# Shaping a minibinder against bacterial thioredoxin

An exposed tryptophan on a bacterial thioredoxin sits among prolines, alanines, charged side chains and stretches of loop backbone. The chemical problem is to cover the nonpolar parts of this surface without leaving its polar groups short of partners.

The target sequence: MSSPEALHVVCPHCHTTNRVQAAQLGSAPDCGSCHRPLFTGEPLALDASSFDRHVARSHLPVVVDFWAPWCGPCRQMAPAFAQAARELEPRVRLAKLDTEAHPAIAARYGIRSIPTMILFRGGQEAARISGALGAADIARWVQSV

The starting binder, a helical protein of 69 residues: MERELEREYERLARRVREFLERAEETGGRGVSRKDIEKFKRRIRRLRRKLRREGLEDFELILNIMEDQL

Predicted structure:
Amino acid sequence: MSSPEALHVVCPHCHTTNRVQAAQLGSAPDCGSCHRPLFTGEPLALDASSFDRHVARSHLPVVVDFWAPWCGPCRQMAPAFAQAARELEPRVRLAKLDTEAHPAIAARYGIRSIPTMILFRGGQEAARISGALGAADIARWVQSV
Amino acid sequence: MERELEREYERLARRVREFLERAEETGGRGVSRKDIEKFKRRIRRLRRKLRREGLEDFELILNIMEDQL
Repeated sequence: MSSPEALHVVCPHCHTTNRVQAAQLGSAPDCGSCHRPLFTGEPLALDASSFDRHVARSHLPVVVDFWAPWCGPCRQMAPAFAQAARELEPRVRLAKLDTEAHPAIAARYGIRSIPTMILFRGGQEAARISGALGAADIARWVQSV
Repeated sequence: MERELEREYERLARRVREFLERAEETGGRGVSRKDIEKFKRRIRRLRRKLRREGLEDFELILNIMEDQL
């Protein structure tokens, strides 16, 4: 008897790794530790304590928007990124990383312009794209890589 | 020293954000090249201090910030 296939889904609230059956992703699963929803339909704000947990431990693809408060194009893209989160969850985790607040993480990934989105699969960078995009373009980019 | 430079970085970032927000709200009206050059000079000076102290990650962000001006 084979075990049901389970995906590791990191909680956006407490950052605990959860085992969720692939067939159950669309059933609004709750975190087993903090009991809050694993998918909120909104981008997750990452920080130094949560970044690696989401990027390295998630079996779901994770898109990270590298941004900063003083960046006009970043602020202009934010609603589109939020809309993309509503459309792509639970298949993809959309998250944000404030580069002003987290320069070490930005430096680790060689961020030289913002906004820059990086798609991570299995803890590894699979693609990146710079510049503000609309929601449809974000979704298309994520699906094409 | 490092904590002092981090506070200077945070203060500068806040002022640049406020400046760019006002410029956006006014469509660029009343934005002077003199103000832009003043911010660029402050960014460059802080970047040199950060480099001397080995805080290169903050330097990277200041490079990006300067490009927004």

Helices 1 and 3 of the binder face the site. Each step mutates the parent sequence, meaning the best design so far, and only an improvement replaces that parent. All structures and effects here are computed, and none has been confirmed by experiment.

## Step 1: Y9D

The predicted effect of Y9D on binding is strongly negative. In the parent, Tyr9 on helix 1 rests against the target's Glu100 and hydrogen bonds to its backbone. With aspartate, no reliable bound arrangement emerges. The short side chain probably cannot reach as the ring does, and it brings a negative charge toward an acidic residue.

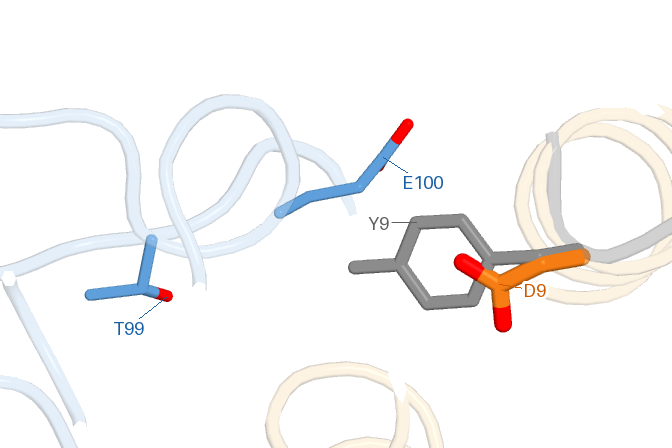
Y9D overlaid on the parent's pose near target Thr99 and Glu100, with the old side chain gray, the new one orange and target residues blue. In every panel, a dashed line is a polar contact in that particular model; the description keeps to bonds found in a majority of the models.

## Step 2: I61V

I61V reduces modelled target engagement relative to the parent sequence. Ile61 on helix 3 lies against the target's Trp70, Thr99 and Pro103, and valine keeps the same neighbors. Being one carbon smaller, it probably fills the space between them less completely.

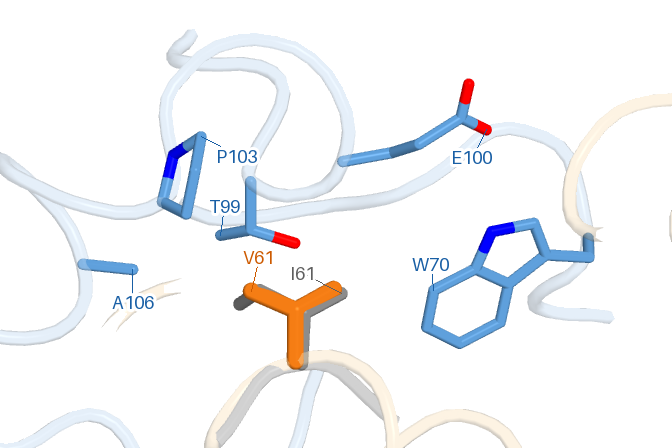
I61V with target Trp70, Thr99, Glu100, Pro103 and Ala106.

## Step 3: A13V

After A13V, predicted affinity is sharply reduced. Ala13 on helix 1 sits against the target's Glu100, whereas the valine variant has no dependable pose. A methyl group lets a helix approach closely, and valine's branched side chain may be too wide for the gap.

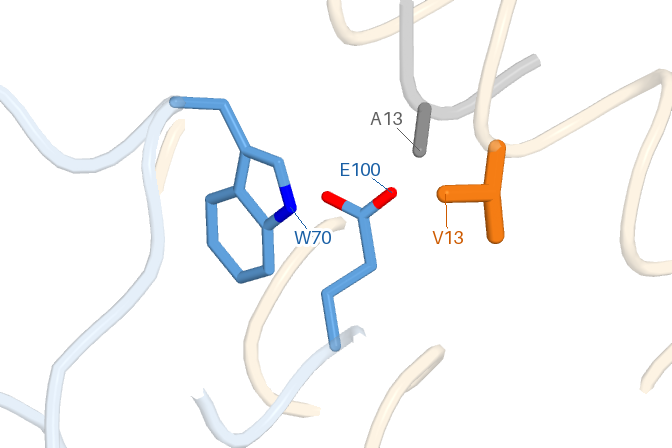
A13V beside target Trp70 and Glu100.

## Step 4: D57Y and I64Q

With D57Y and I64Q, the binder is expected to bind far less avidly. Both positions are on helix 3, where Asp57 meets the target's Pro103, Ala104 and Ala107, and Ile64 nestles against its Trp70, Ile111, Arg112 and Ile114. The variant cannot be placed with confidence. A polar amide may suit the largely nonpolar surroundings of position 64 poorly, but the bulky tyrosine could also be responsible.

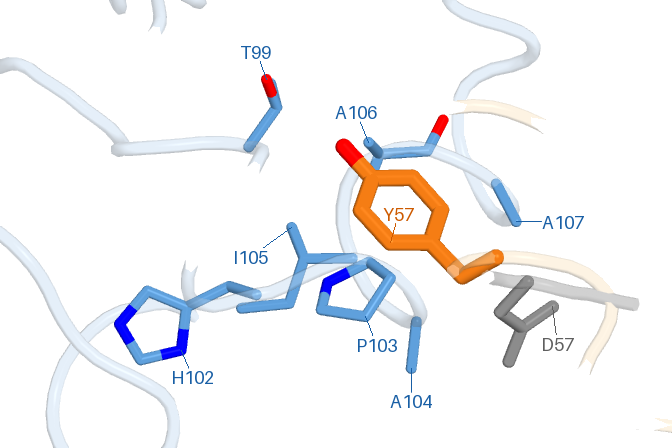
D57Y overlaid on the parent's pose near target Pro103, Ala104 and Ala107.

## Step 5: A13T and I64D

Together, A13T and I64D have a strongly negative computed effect on binding, and the docking becomes uncertain. Threonine puts a branched side chain where alanine meets the target's Glu100, while aspartate brings charge to the patch around target Trp70, Ile111 and Ile114. Either crowding or the cost of stripping water from a carboxylate could explain the loss.

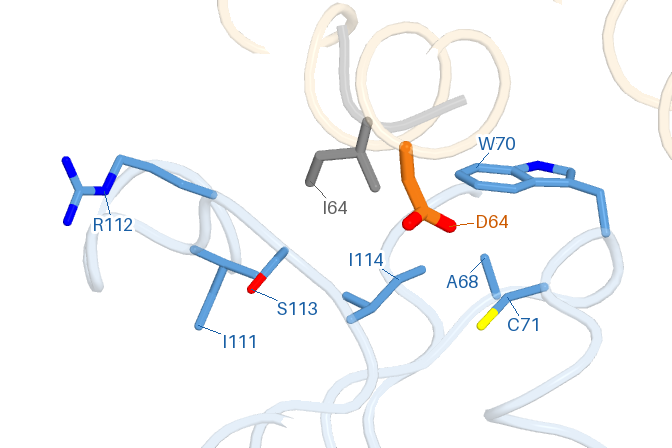
I64D overlaid on the parent's pose near target Trp70, Ile111, Arg112 and Ile114.

## Step 6: A13E and F58Y

Predicted engagement with A13E and F58Y falls far below the parent's. Ala13 originally touches the target's Glu100, and Phe58 on helix 3 lies on its Pro103, but the variant has no trustworthy pose. Glutamate adds both bulk and like charge beside Glu100, which fits a need for a small residue at position 13. The contribution of tyrosine's hydroxyl cannot be separated out.

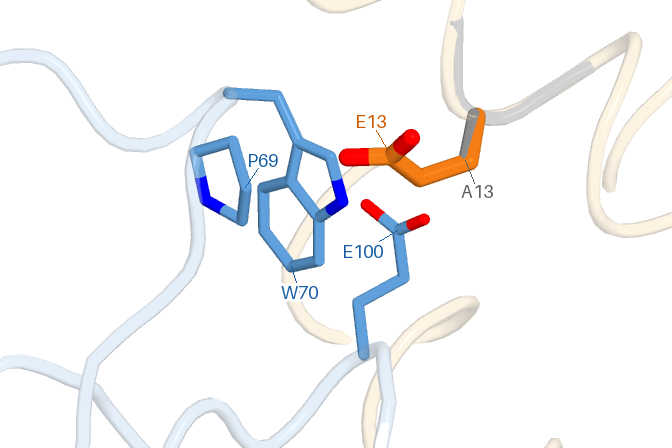
A13E overlaid on the parent's pose near target Pro69, Trp70 and Glu100.

## Step 7: D57L and I64T

Modelled affinity after D57L and I64T is greatly reduced, with no convincing complex. Leucine replaces the acid facing target Pro103 and its neighboring alanines, and threonine replaces the hydrocarbon beside target Trp70 and Ile114. Steps 4, 5 and this one all make position 64 polar, which suggests a common cause, although each includes another mutation.

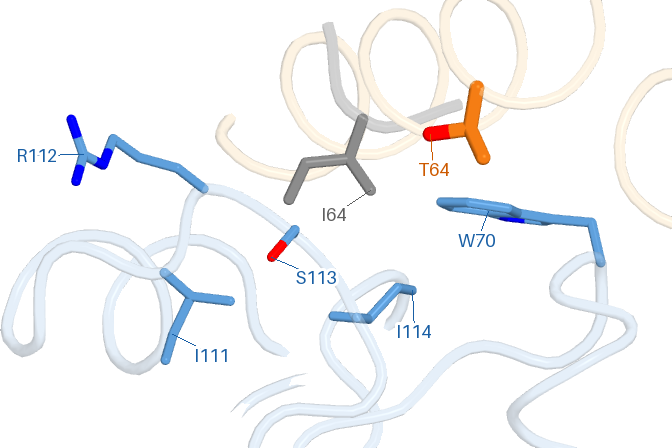
I64T overlaid on the parent's pose near target Trp70, Ile111, Arg112 and Ile114.

## Step 8: M65E

With M65E, the binder is predicted to hold the target much more weakly. Met65 on helix 3 leans on the target's Trp70, and the glutamate variant yields no reliable pose. Methionine's flexible, nonpolar chain can mold itself to an indole ring, whereas a carboxylate probably favors staying in water.

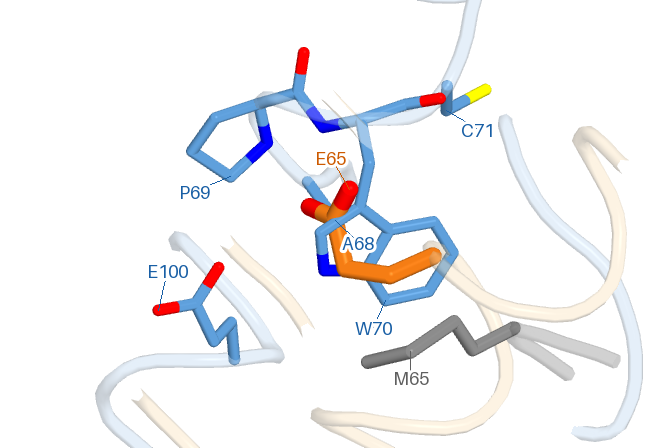
M65E overlaid on the parent's pose near target Pro69, Trp70 and Cys71.

## Step 9: V16Y

The expected effect of V16Y on binding is strongly negative. Val16 on helix 1 only grazes the target's Trp70, yet tyrosine leaves the placement of the binder unresolved. A light contact need not mean spare room, and the large ring may crowd the tryptophan or the binder's own helices.

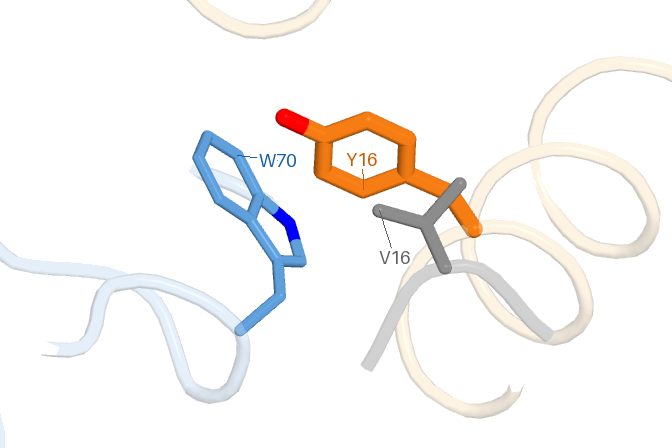
V16Y beside target Trp70.

## Step 10: Q68E

Q68E lowers computed engagement relative to the parent sequence. Gln68, near the end of helix 3, touches the target's Trp70 and Cys71, and so does glutamate. Because the shapes are nearly identical, the likely cause is the new negative charge or the loss of the amide's ability to donate hydrogen bonds.

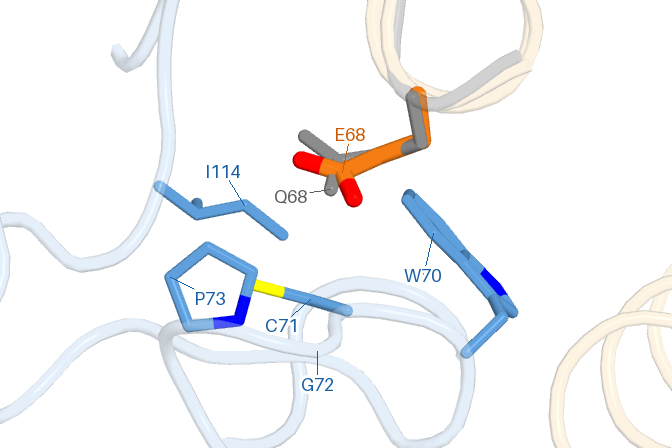
Q68E with target Trp70, Cys71, Gly72, Pro73 and Ile114.

## Step 11: Y9F

Predicted affinity after Y9F is reduced. Phenylalanine still rests on the target's Glu100 but loses tyrosine's hydrogen bond to that residue's backbone. The mutation removes only the hydroxyl, so this group appears to matter. The loss is milder than with Y9D, suggesting that the ring is useful too.

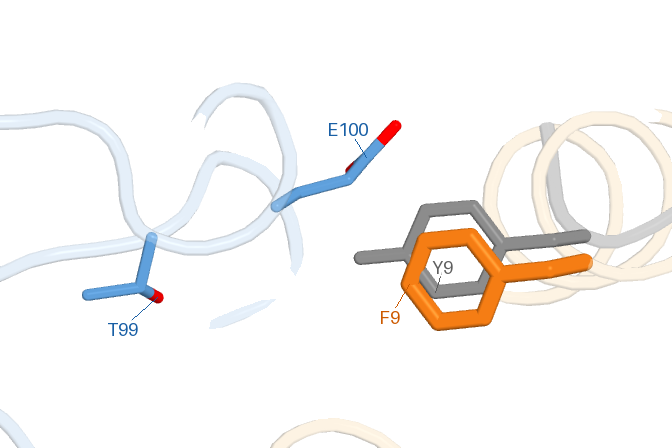
Y9F beside target Thr99 and Glu100.

## Step 12: D67A

With D67A, the binder is expected to bind much less avidly. Neither aspartate nor alanine at this helix 3 position makes a lasting contact with the target, so the contacts do not explain the result.

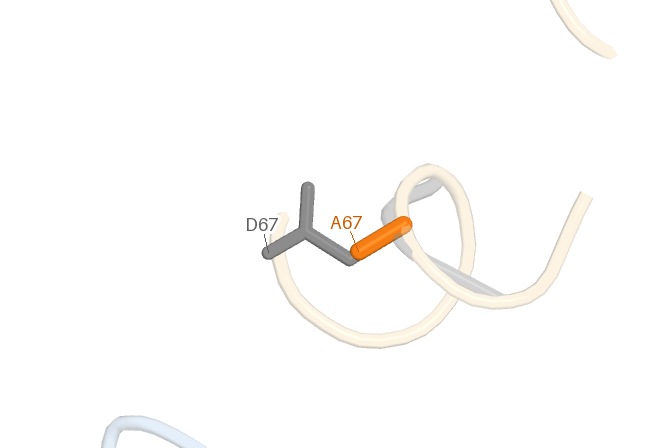
D67A, with no target residue near enough to be drawn.

## Step 13: D57A and Q68H

The predicted effect of D57A and Q68H on binding is positive. Alanine keeps the contact with target Pro103 while giving up those that aspartate makes with Ala104 and Ala107. Histidine, like glutamine, touches target Trp70 and Cys71. Removing a charge from a nonpolar surface may help, as may laying a flat ring beside the tryptophan, but neither mutation is tested alone. Both pass into the new parent sequence.

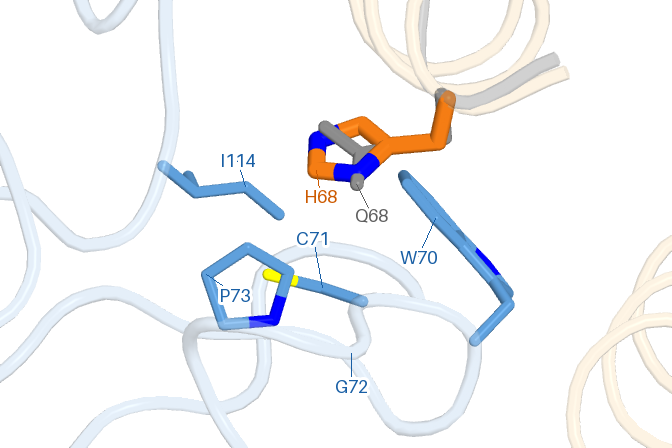
Q68H with target Trp70, Cys71, Gly72, Pro73 and Ile114.

## Step 14: L20E

Modelled engagement with L20E is comparable to that of the new parent. Leu20 on helix 1 packs against the target's Trp70, while glutamate merely brushes Trp70 and Arg75. Either the leucine contributes little, or attraction to the arginine offsets its loss. Without a gain, the parent keeps leucine.

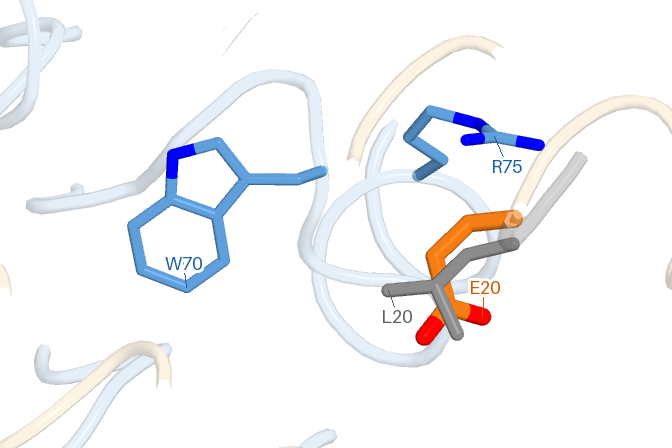
L20E between target Trp70 and Arg75.

## Step 15: F58V and H68V

After F58V and H68V, computed affinity drops steeply. Val58 still touches the target's Pro103, while Val68 retains target Trp70 but loses Cys71. Both mutations trade a ring for a short, branched side chain that covers less surface and is a modest helix former. Either could account for the decline.

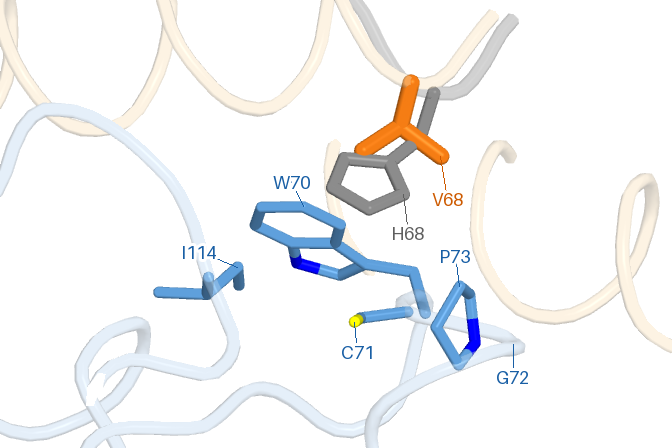
H68V with target Trp70, Cys71, Gly72, Pro73 and Ile114.

## Step 16: I64F and H68Q

With I64F and H68Q, the binder is predicted to bind far less tightly. Phe64 keeps isoleucine's neighbors and adds target Ser113. Gln68 still touches target Trp70 and Cys71 and gains a hydrogen bond to the backbone of Gly72, while the binder's Leu60 now reaches target Ala106.

Extra contacts therefore need not mean a better fit. Phenylalanine may be the wrong shape, or the return to glutamine may undo part of the gain in step 13, but the contacts leave this open.

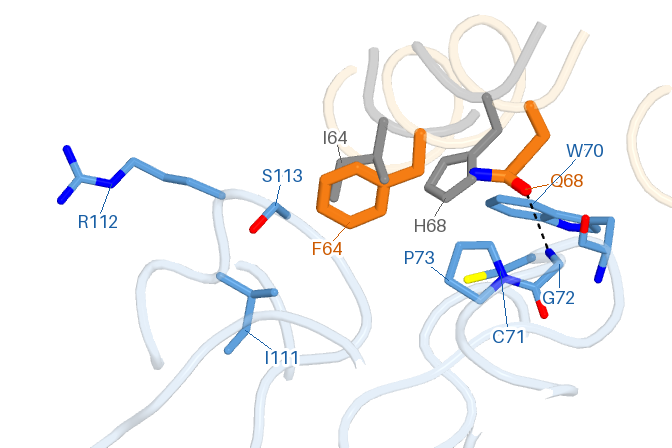
I64F and H68Q with target Trp70, Cys71, Gly72, Ile111, Arg112 and Ser113.

## Step 17: L20N

The computed effect of L20N on binding is positive. Asparagine exchanges leucine's packing on target Trp70 for a hydrogen bond to that residue's backbone. Elsewhere, the binder's His68 gains contact with target Pro73 and Ile114, along with a hydrogen bond to the Ile114 backbone.

A short amide can donate to a backbone carbonyl, which neither leucine nor a charged glutamate side chain can do. The changes at His68 suggest that the whole binder also settles a little differently. Asn20 joins the parent sequence.

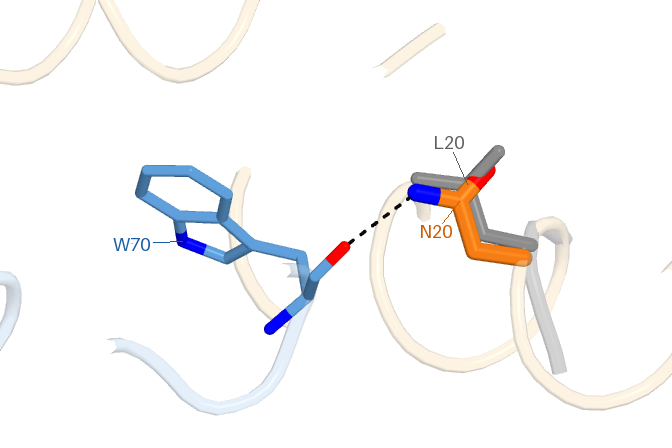
L20N beside target Trp70.

## Step 18: M65I and H68I

M65I and H68I leave predicted engagement far below the parent's, with no dependable pose. In the parent, Met65 lies on target Trp70, and His68 spans target Trp70, Cys71, Pro73 and Ile114. Isoleucine cannot reproduce histidine's hydrogen bond to the Ile114 backbone, and it is shorter and stiffer than methionine. Either mismatch may be decisive, so the parent stands.

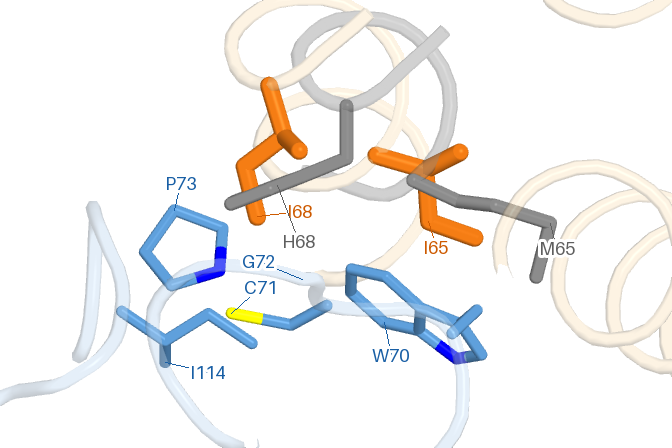
M65I and H68I with target Trp70, Cys71, Gly72, Pro73 and Ile114.

## The resulting design

The best design comes from step 17 and carries L20N, D57A and Q68H: MERELEREYERLARRVREFNERAEETGGRGVSRKDIEKFKRRIRRLRRKLRREGLEAFELILNIMEDHL

Its interface is modelled with confidence, and its predicted binding is far better than that of the starting binder. In this complex, the binder's Val16 packs against target Trp70 and its Arg17 against target Pro69 and Trp70. The binder's Glu21 touches target Arg75, with which its Glu24 forms a salt bridge.

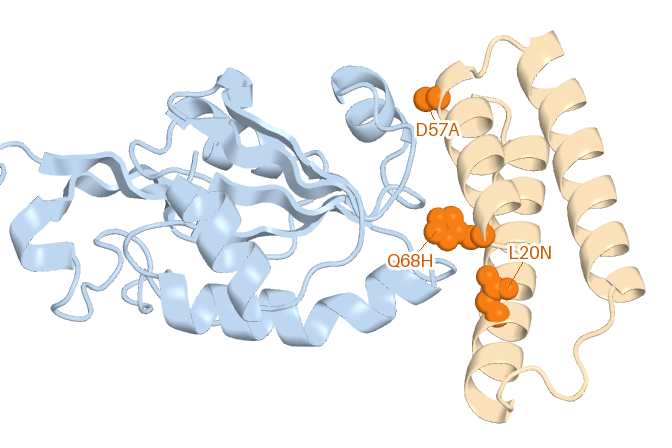
The final complex, with the target pale blue, the binder pale orange and side chains that differ from the start shown as orange spheres.

## What this target wants from a binder

The predictions favor a close, mostly nonpolar fit around the target's Trp70. On binder helix 3, that means a full-sized isoleucine at 61 and a flexible methionine at 65. Isoleucine at 64 and phenylalanine at 58 also look worth keeping, although they are only changed in paired mutations. On helix 1, compact side chains are favored, with alanine at 13 and valine at 16.

Around this center, the models favor uncharged groups that hydrogen bond to the target's backbone. The binder's Tyr9 pairs with Glu100, its Asn20 with Trp70 and its His68 with Ile114. Alanine at 57 is supported only in combination with that histidine.

The predictions argue against acids at binder positions 9, 65 and 68, added bulk at 13 and 16 and, less certainly, polar residues at 64. They also favor retaining the binder's Asp67, even though it has no stable contact with the target.